The target was small ribosomal subunit protein uS7 domain-containing protein.

Target sequence: MAEQKLSVGALEIFKKALENVRPLVDVRSRRVGGATYQVPMDVSHDHSMIMGMRFLVQSARKRSDHSMINKLLSELMDAYNNKGNAVKLREDRHKVAEANKAFSQFRW

Starting binder sequence: ERDEALRSLPSVDRRNIVIFAVLWRRDLNGDDDDDDDDDEEPMSEADEVLANPGPPGSAAIFAIALRILLGLAQ

All structures and effects on binding described here were computed predictions, and none was measured.

## Mutant 1: positions 33 and 69

The first mutant changed binder aspartate 33 to glycine and leucine 69 to histidine. Asp33 lay in a loop without lasting target contact, while Leu69, in helix 4, packed against target Ala10. The substitutions were predicted to disfavor complex formation strongly, and the starting binder remained the parent sequence. His69 lay against target Ser7 instead, and Gly33 made no stable contact. A polar ring may have suited this site poorly, although glycine could also have loosened the loop.

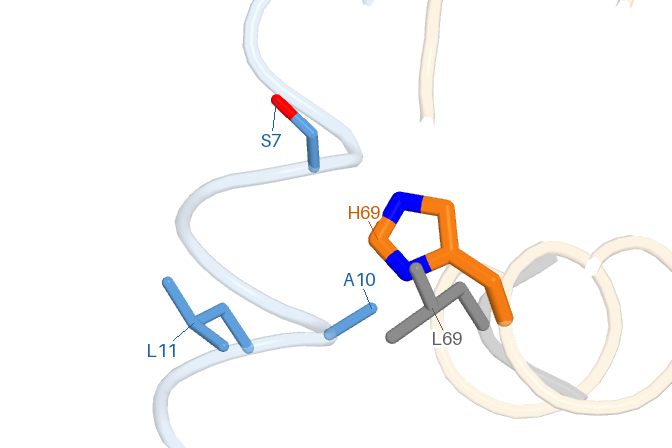
Leucine 69 to histidine near target Ser7, Ala10 and Leu11, with the old side chain gray, the new one orange and target residues blue. These views use one predicted model apiece and draw its polar contacts as dashes; the text counts only contacts that most of the models share.

## Mutant 2: positions 9 and 36

Binder leucine 9 was changed to isoleucine and aspartate 36 to glutamate, both in loops. Leu9 had grazed target Ser7 and Leu11, and Asp36 had grazed target Arg54 and Gln58. Following these substitutions, the complex showed improved predicted binding, and the mutant became the parent sequence. Ile9 packed against target Leu11, whereas Glu36 only brushed Arg54. Closer nonpolar packing was a plausible explanation, but neither substitution was tested alone.

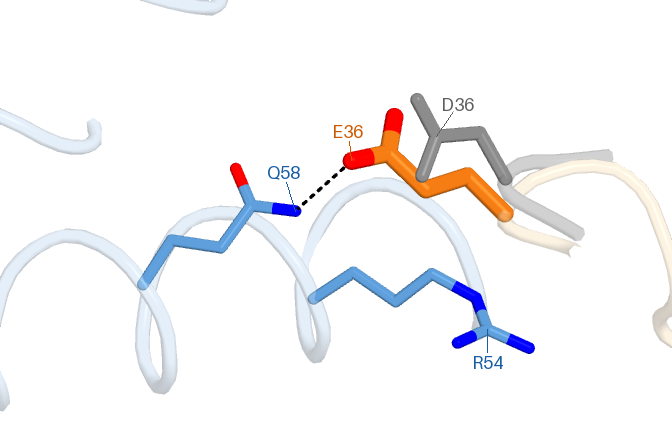
Aspartate 36 to glutamate, with target Arg54 and Gln58.

## Mutant 3: positions 16 and 69

This mutant changed binder asparagine 16 to leucine and leucine 69 to phenylalanine. Asn16, in helix 2, had rested on target Met53, and Leu69 on target Ala10. The model indicated that the target would be held much more weakly, so the pair was rejected. Leu16 reached target Met49 as well as Met53, and Phe69 touched target Ala10 and Leu11, but binder Leu72 lost target Phe14. The bulky ring may have disturbed the neighboring packing.

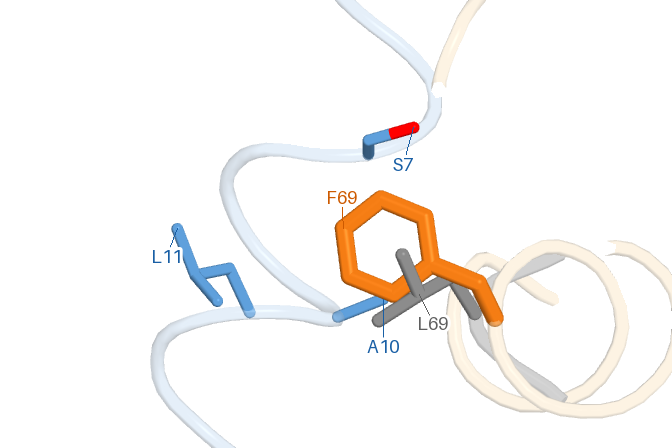
Leucine 69 to phenylalanine, with target Ser7, Ala10 and Leu11.

## Mutant 4: positions 13 and 69

Binder aspartate 13 was changed to serine and leucine 69 to valine. Asp13, in helix 2, had touched target Leu11 and formed a salt bridge with target Lys15, while Leu69 had met target Ala10. Predicted binding dropped sharply, and the parent sequence was kept. Ser13 retained Leu11 but, lacking a charge, could not form the salt bridge, and the shorter Val69 scarcely reached Ala10. Either loss could have contributed.

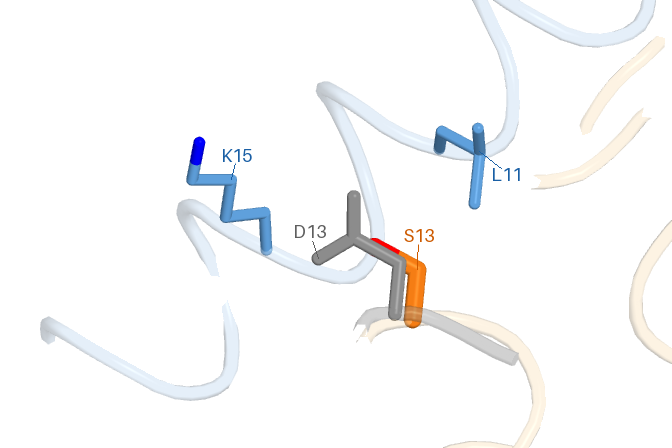
Aspartate 13 to serine, with target Leu11 and Lys15.

## Mutant 5: positions 5 and 24

The substitutions were binder alanine 5 to leucine and tryptophan 24 to threonine. Ala5, in helix 1, had no persistent contact, while Trp24, in helix 2, lay against target Val57, Met68 and Leu72. The variant was predicted to bind about as well, and the parent sequence stayed in place. Thr24 kept only target Leu72, which binder Ile68 no longer touched, and Leu5 gained target Ser7. Either the large ring was dispensable or the new contact offset its loss.

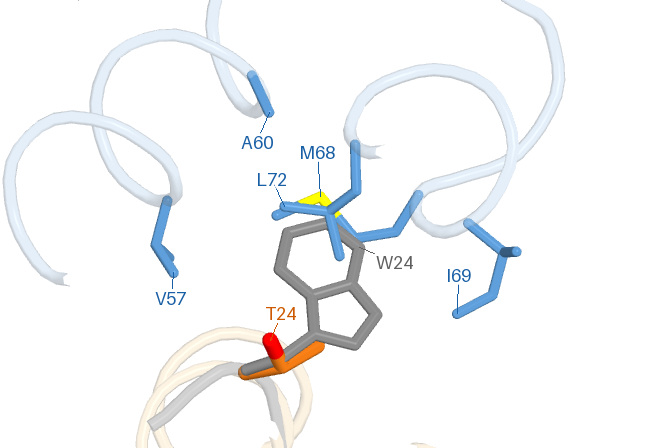
Tryptophan 24 to threonine, with target Val57, Ala60, Met68, Ile69 and Leu72.

## Mutant 6: positions 20 and 39

Binder phenylalanine 20 was changed to tyrosine and aspartate 39 to isoleucine. Phe20, in helix 2, sat among target Phe14, Met53, Leu56, Val57, Leu72 and Leu76. Asp39, in helix 3, hydrogen-bonded to target His47 and touched Ile50. The substitutions likely disfavored complex formation in the model and were discarded. Tyr20 kept the same neighbors, Ile39 added target Asp46 but lost the hydrogen bond, and binder Leu69 left target Ala10. The missing bond, or a hydroxyl in a nonpolar pocket, could explain the decline.

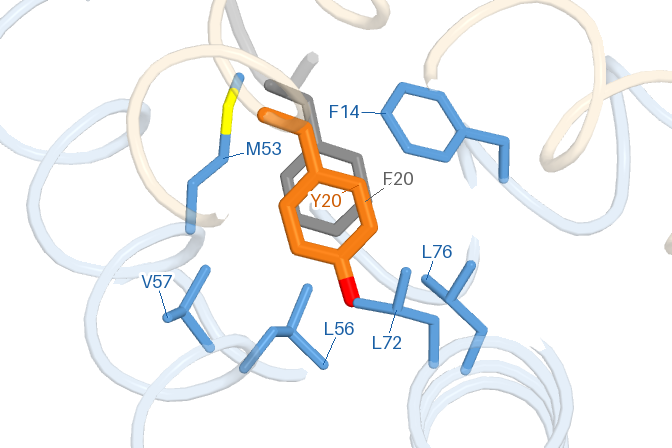
Phenylalanine 20 to tyrosine, with target Phe14, Met53, Leu56, Val57, Leu72 and Leu76.

## Mutant 7: positions 13 and 16

This mutant changed binder aspartate 13 to valine and asparagine 16 to isoleucine. Asp13 had contacted target Leu11 and paired with Lys15, while Asn16 had touched target Met53. The complex showed severely impaired predicted binding, and neither substitution was retained. The binder could not be placed reliably, leaving its contacts unknown. Valine removed the charge facing Lys15, and both new side chains branched at the beta carbon, which may have destabilized helix 2.

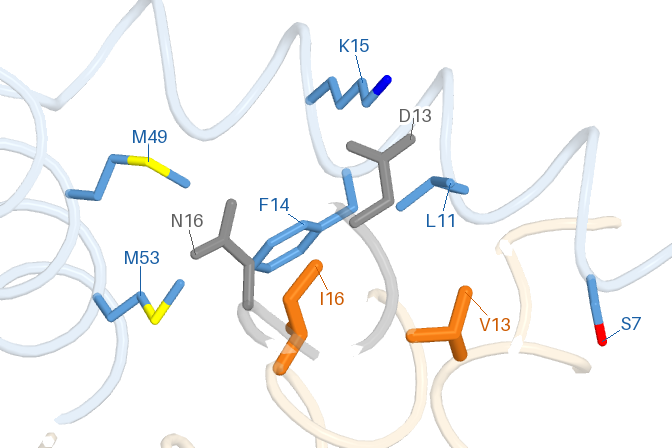
Asparagine 16 to isoleucine and aspartate 13 to valine, with target residues including Leu11, Lys15, Met49 and Met53.

## Mutant 8: positions 19 and 32

Binder isoleucine 19 was changed to phenylalanine and aspartate 32 to glutamate. Ile19, in helix 2, had packed against target Ile50 and Met53, while loop residue Asp32 had no regular partner. The target was expected to be held far more weakly, so the pair was dropped. Phe19 kept the same partners, and Glu32 found none. However, binder Asp38 lost its backbone hydrogen bond to target Arg54, and binder Asp39 exchanged target His47 for a salt bridge with Arg54. The larger ring may have displaced this acidic segment.

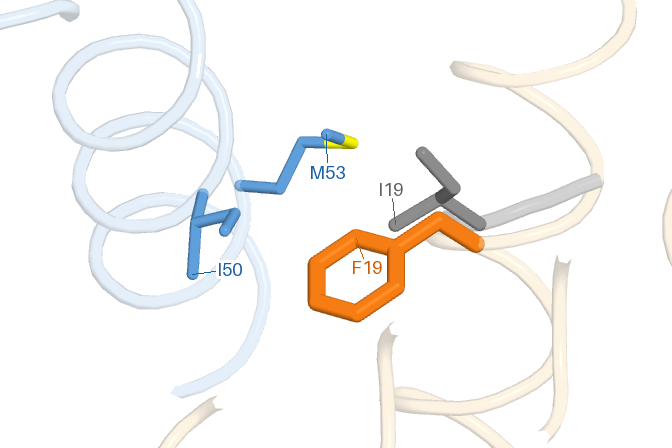
Isoleucine 19 to phenylalanine, with target Ile50 and Met53.

## Mutant 9: positions 16 and 36

The substitutions were binder asparagine 16 to valine and glutamate 36 to arginine. Asn16 had lain against target Met53, and Glu36 at the edge of target Arg54. Computed binding fell, leaving the parent sequence unchanged. Val16 met target Phe14 and Met49 instead, and Arg36 grazed target His47 and Arg54. Binder Ile19 lost target Ile50, and binder Leu23 lost Arg54. Altered helix packing or repulsion between the arginines may have been responsible.

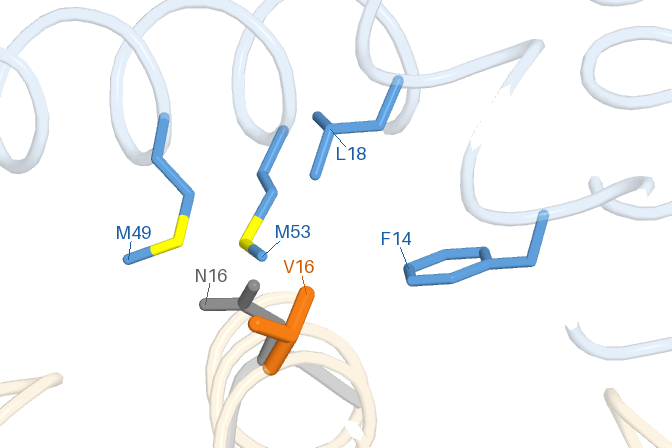
Asparagine 16 to valine, with target Phe14, Leu18, Met49 and Met53.

## Mutant 10: positions 9 and 24

Binder isoleucine 9 was returned to leucine, and tryptophan 24 was changed to aspartate. Ile9 had touched target Leu11, and Trp24 target Val57, Met68 and Leu72. The variant was predicted to bind much worse and was set aside. Leu9 still met Leu11, while Asp24 kept only target Leu72. Threonine had been tolerated with the same reduced contact, so a charge on this nonpolar patch seemed a likelier cause than smaller size, although the reversion may have contributed.

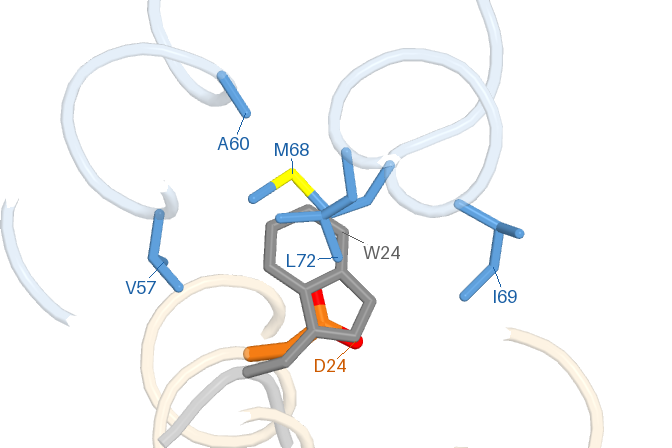
Tryptophan 24 to aspartate, with target Val57, Ala60, Met68, Ile69 and Leu72.

## Mutant 11: positions 17 and 38

Binder isoleucine 17 was changed to threonine and aspartate 38 to methionine. Ile17, in helix 2, had packed against target Phe14, and loop residue Asp38 had made a backbone hydrogen bond with target Arg54. The pair was predicted to disfavor complex formation heavily and was rejected. Both new residues only skimmed those partners, and the binder shifted. Its Trp24 gained target Arg61, but its Phe20, Leu28 and Leu69 lost target Leu76, Met68 and Ala10, respectively. Weakening two separate anchors probably allowed the movement.

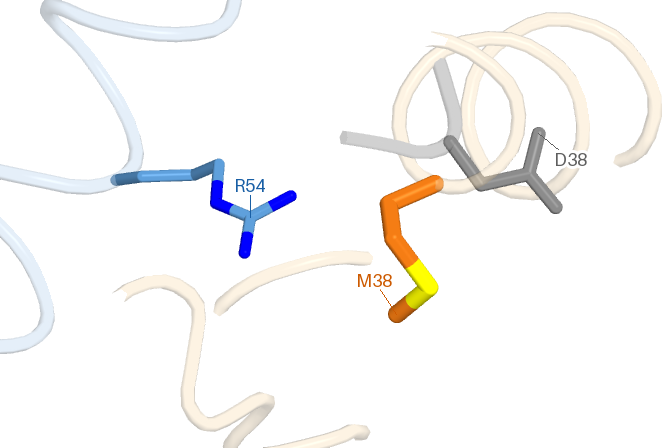
Aspartate 38 to methionine, with target Arg54.

## Mutant 12: positions 23 and 72

This mutant changed binder leucine 23 to methionine and leucine 72 to methionine. Leu23, in helix 2, had touched target Met53 and Arg54. Leu72, in helix 4, had nestled among target Ala10, Ile13, Phe14, Leu73, Leu76 and Met77. The modelled complex showed greatly impaired binding, and the parent sequence was retained. Met72 lost Phe14, Leu73 and Met77, suggesting that an unbranched chain filled the pocket poorly. Met23 reached target Ile50, which binder Ile19 lost, and binder Asp38 no longer bonded to Arg54.

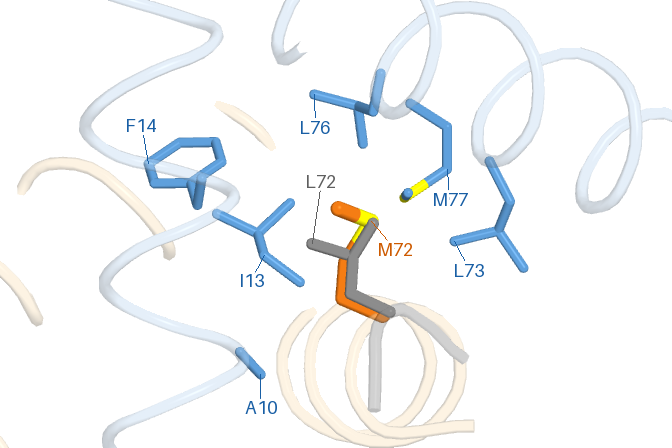
Leucine 72 to methionine, with target Ala10, Ile13, Phe14, Leu73, Leu76 and Met77.

## Mutant 13: positions 16 and 27

Binder asparagine 16 was changed to leucine and aspartate 27 to serine. Asn16 had touched target Met53, while Asp27, in helix 2, had touched target Val57 and formed a salt bridge with Arg61. The target was predicted to be held more tightly, and this mutant became the parent sequence.

Leu16 packed against target Met49 and Met53, and Ser27 hydrogen-bonded to Arg61, including through the backbone. Binder Trp24 and Leu28 also gained Arg61, and binder Asp37 paired with target Arg28. Leucine plausibly suited the methionines, while serine may have let Arg61 settle closer. The credit could not be divided, but the result pointed to Phe69 as the liability in mutant 3.

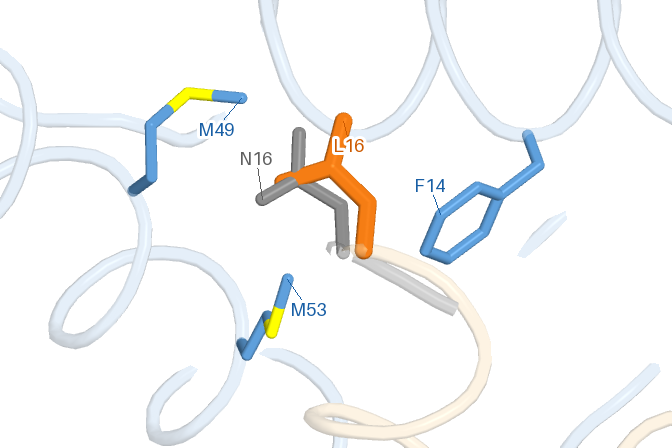
Asparagine 16 to leucine, with target Phe14, Met49 and Met53.

## Mutant 14: positions 5 and 70

The substitutions were binder alanine 5 to valine and leucine 70 to isoleucine. Ala5 had no lasting contact, and Leu70, in helix 4, only brushed target Leu6. Predicted binding stayed roughly level, and the pair was not adopted. Val5 grazed target Ser7, while neither Ile70 nor binder Leu69 maintained contact with Leu6. These peripheral contacts apparently mattered little.

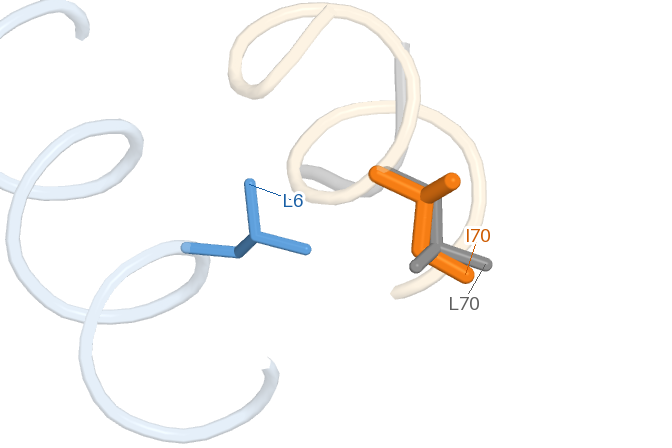
Leucine 70 to isoleucine, with target Leu6.

## Mutant 15: positions 35 and 69

Binder aspartate 35 was changed to serine and leucine 69 to phenylalanine. Loop residue Asp35 had skirted target Arg54, and Leu69 in this parent sequence packed against target Leu6. The variant bound worse in the prediction and was not kept. Ser35 still skirted Arg54. Phe69 spread over target Ser7, Ala10 and Leu11, while binder Leu72 lost target Met77. As in mutant 3, the ring seemed to compromise its neighbor's packing, though the lost charge may also have mattered.

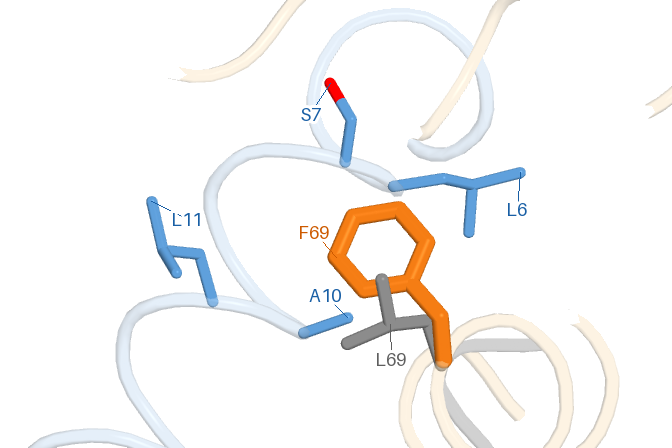
Leucine 69 to phenylalanine, with target Leu6, Ser7, Ala10 and Leu11.

## Mutant 16: positions 37 and 72

Binder aspartate 37 was changed to alanine and leucine 72 to arginine. Loop residue Asp37 had formed a salt bridge with target Arg28, and Leu72 had filled the pocket beside target Phe14. The substitutions were predicted to disfavor complex formation strongly and were rejected. The binder moved, leaving Arg72 at the fringe of target Ile69 and Leu73, and Ala37 barely reaching target Arg54. Binder Ile17 gained target Leu11, but binder Leu28, Glu36 and Leu69 lost target Arg61, Arg93 and Leu6, respectively. The nonpolar pocket probably could not accommodate a charge.

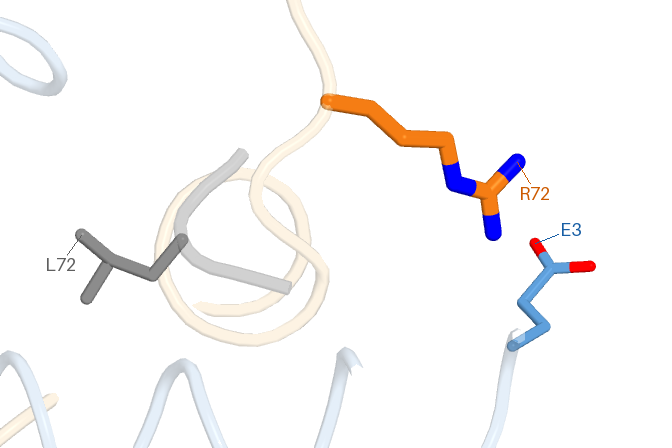
Leucine 72 to arginine, with the old binder overlaid on the new pose and target Glu3 drawn.

## The resulting binder and the target's preferences

Mutant 13 was the best design overall, with a confidently predicted interface. It carried leucine 9 to isoleucine, asparagine 16 to leucine, aspartate 27 to serine and aspartate 36 to glutamate.

Final binder sequence: ERDEALRSIPSVDRRLIVIFAVLWRRSLNGDDDDDEDDDEEPMSEADEVLANPGPPGSAAIFAIALRILLGLAQ

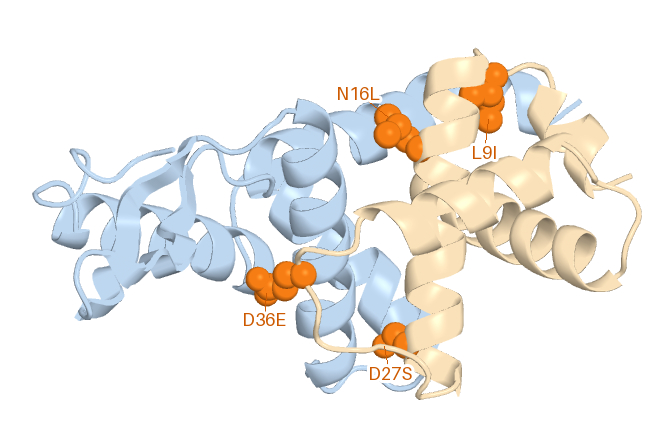
The final complex, with the target pale blue, the binder pale orange and side chains differing from the start as orange spheres.

Because substitutions came in pairs, preferences at single positions remained inferences. The predictions favored a nonpolar core, with binder Phe20 and Leu72 in pockets sharing target Phe14 and Leu76. Around it, they favored aliphatic binder side chains: Ile9 on target Leu11, Ile17 on Phe14, Leu16, Ile19 and Leu23 around Met53, and Leu69 near Leu6 and Ala10.

At the rim, they favored binder Asp13 facing target Lys15, Ser27 bonding to Arg61, and acidic binder residues 36 to 39 engaging target Arg93, Arg28, Arg54 and His47. Binder positions 5 and 70 appeared permissive, and position 24 tolerated threonine when paired with Leu5.

The changes to avoid, according to the predictions, were charge at binder positions 24 and 72, methionine at 23 and 72, added bulk at 19, hydroxyl groups at 17 and 20, beta branching at 16, loss of the acid at 13 or within 36 to 39, and histidine, valine or phenylalanine at 69.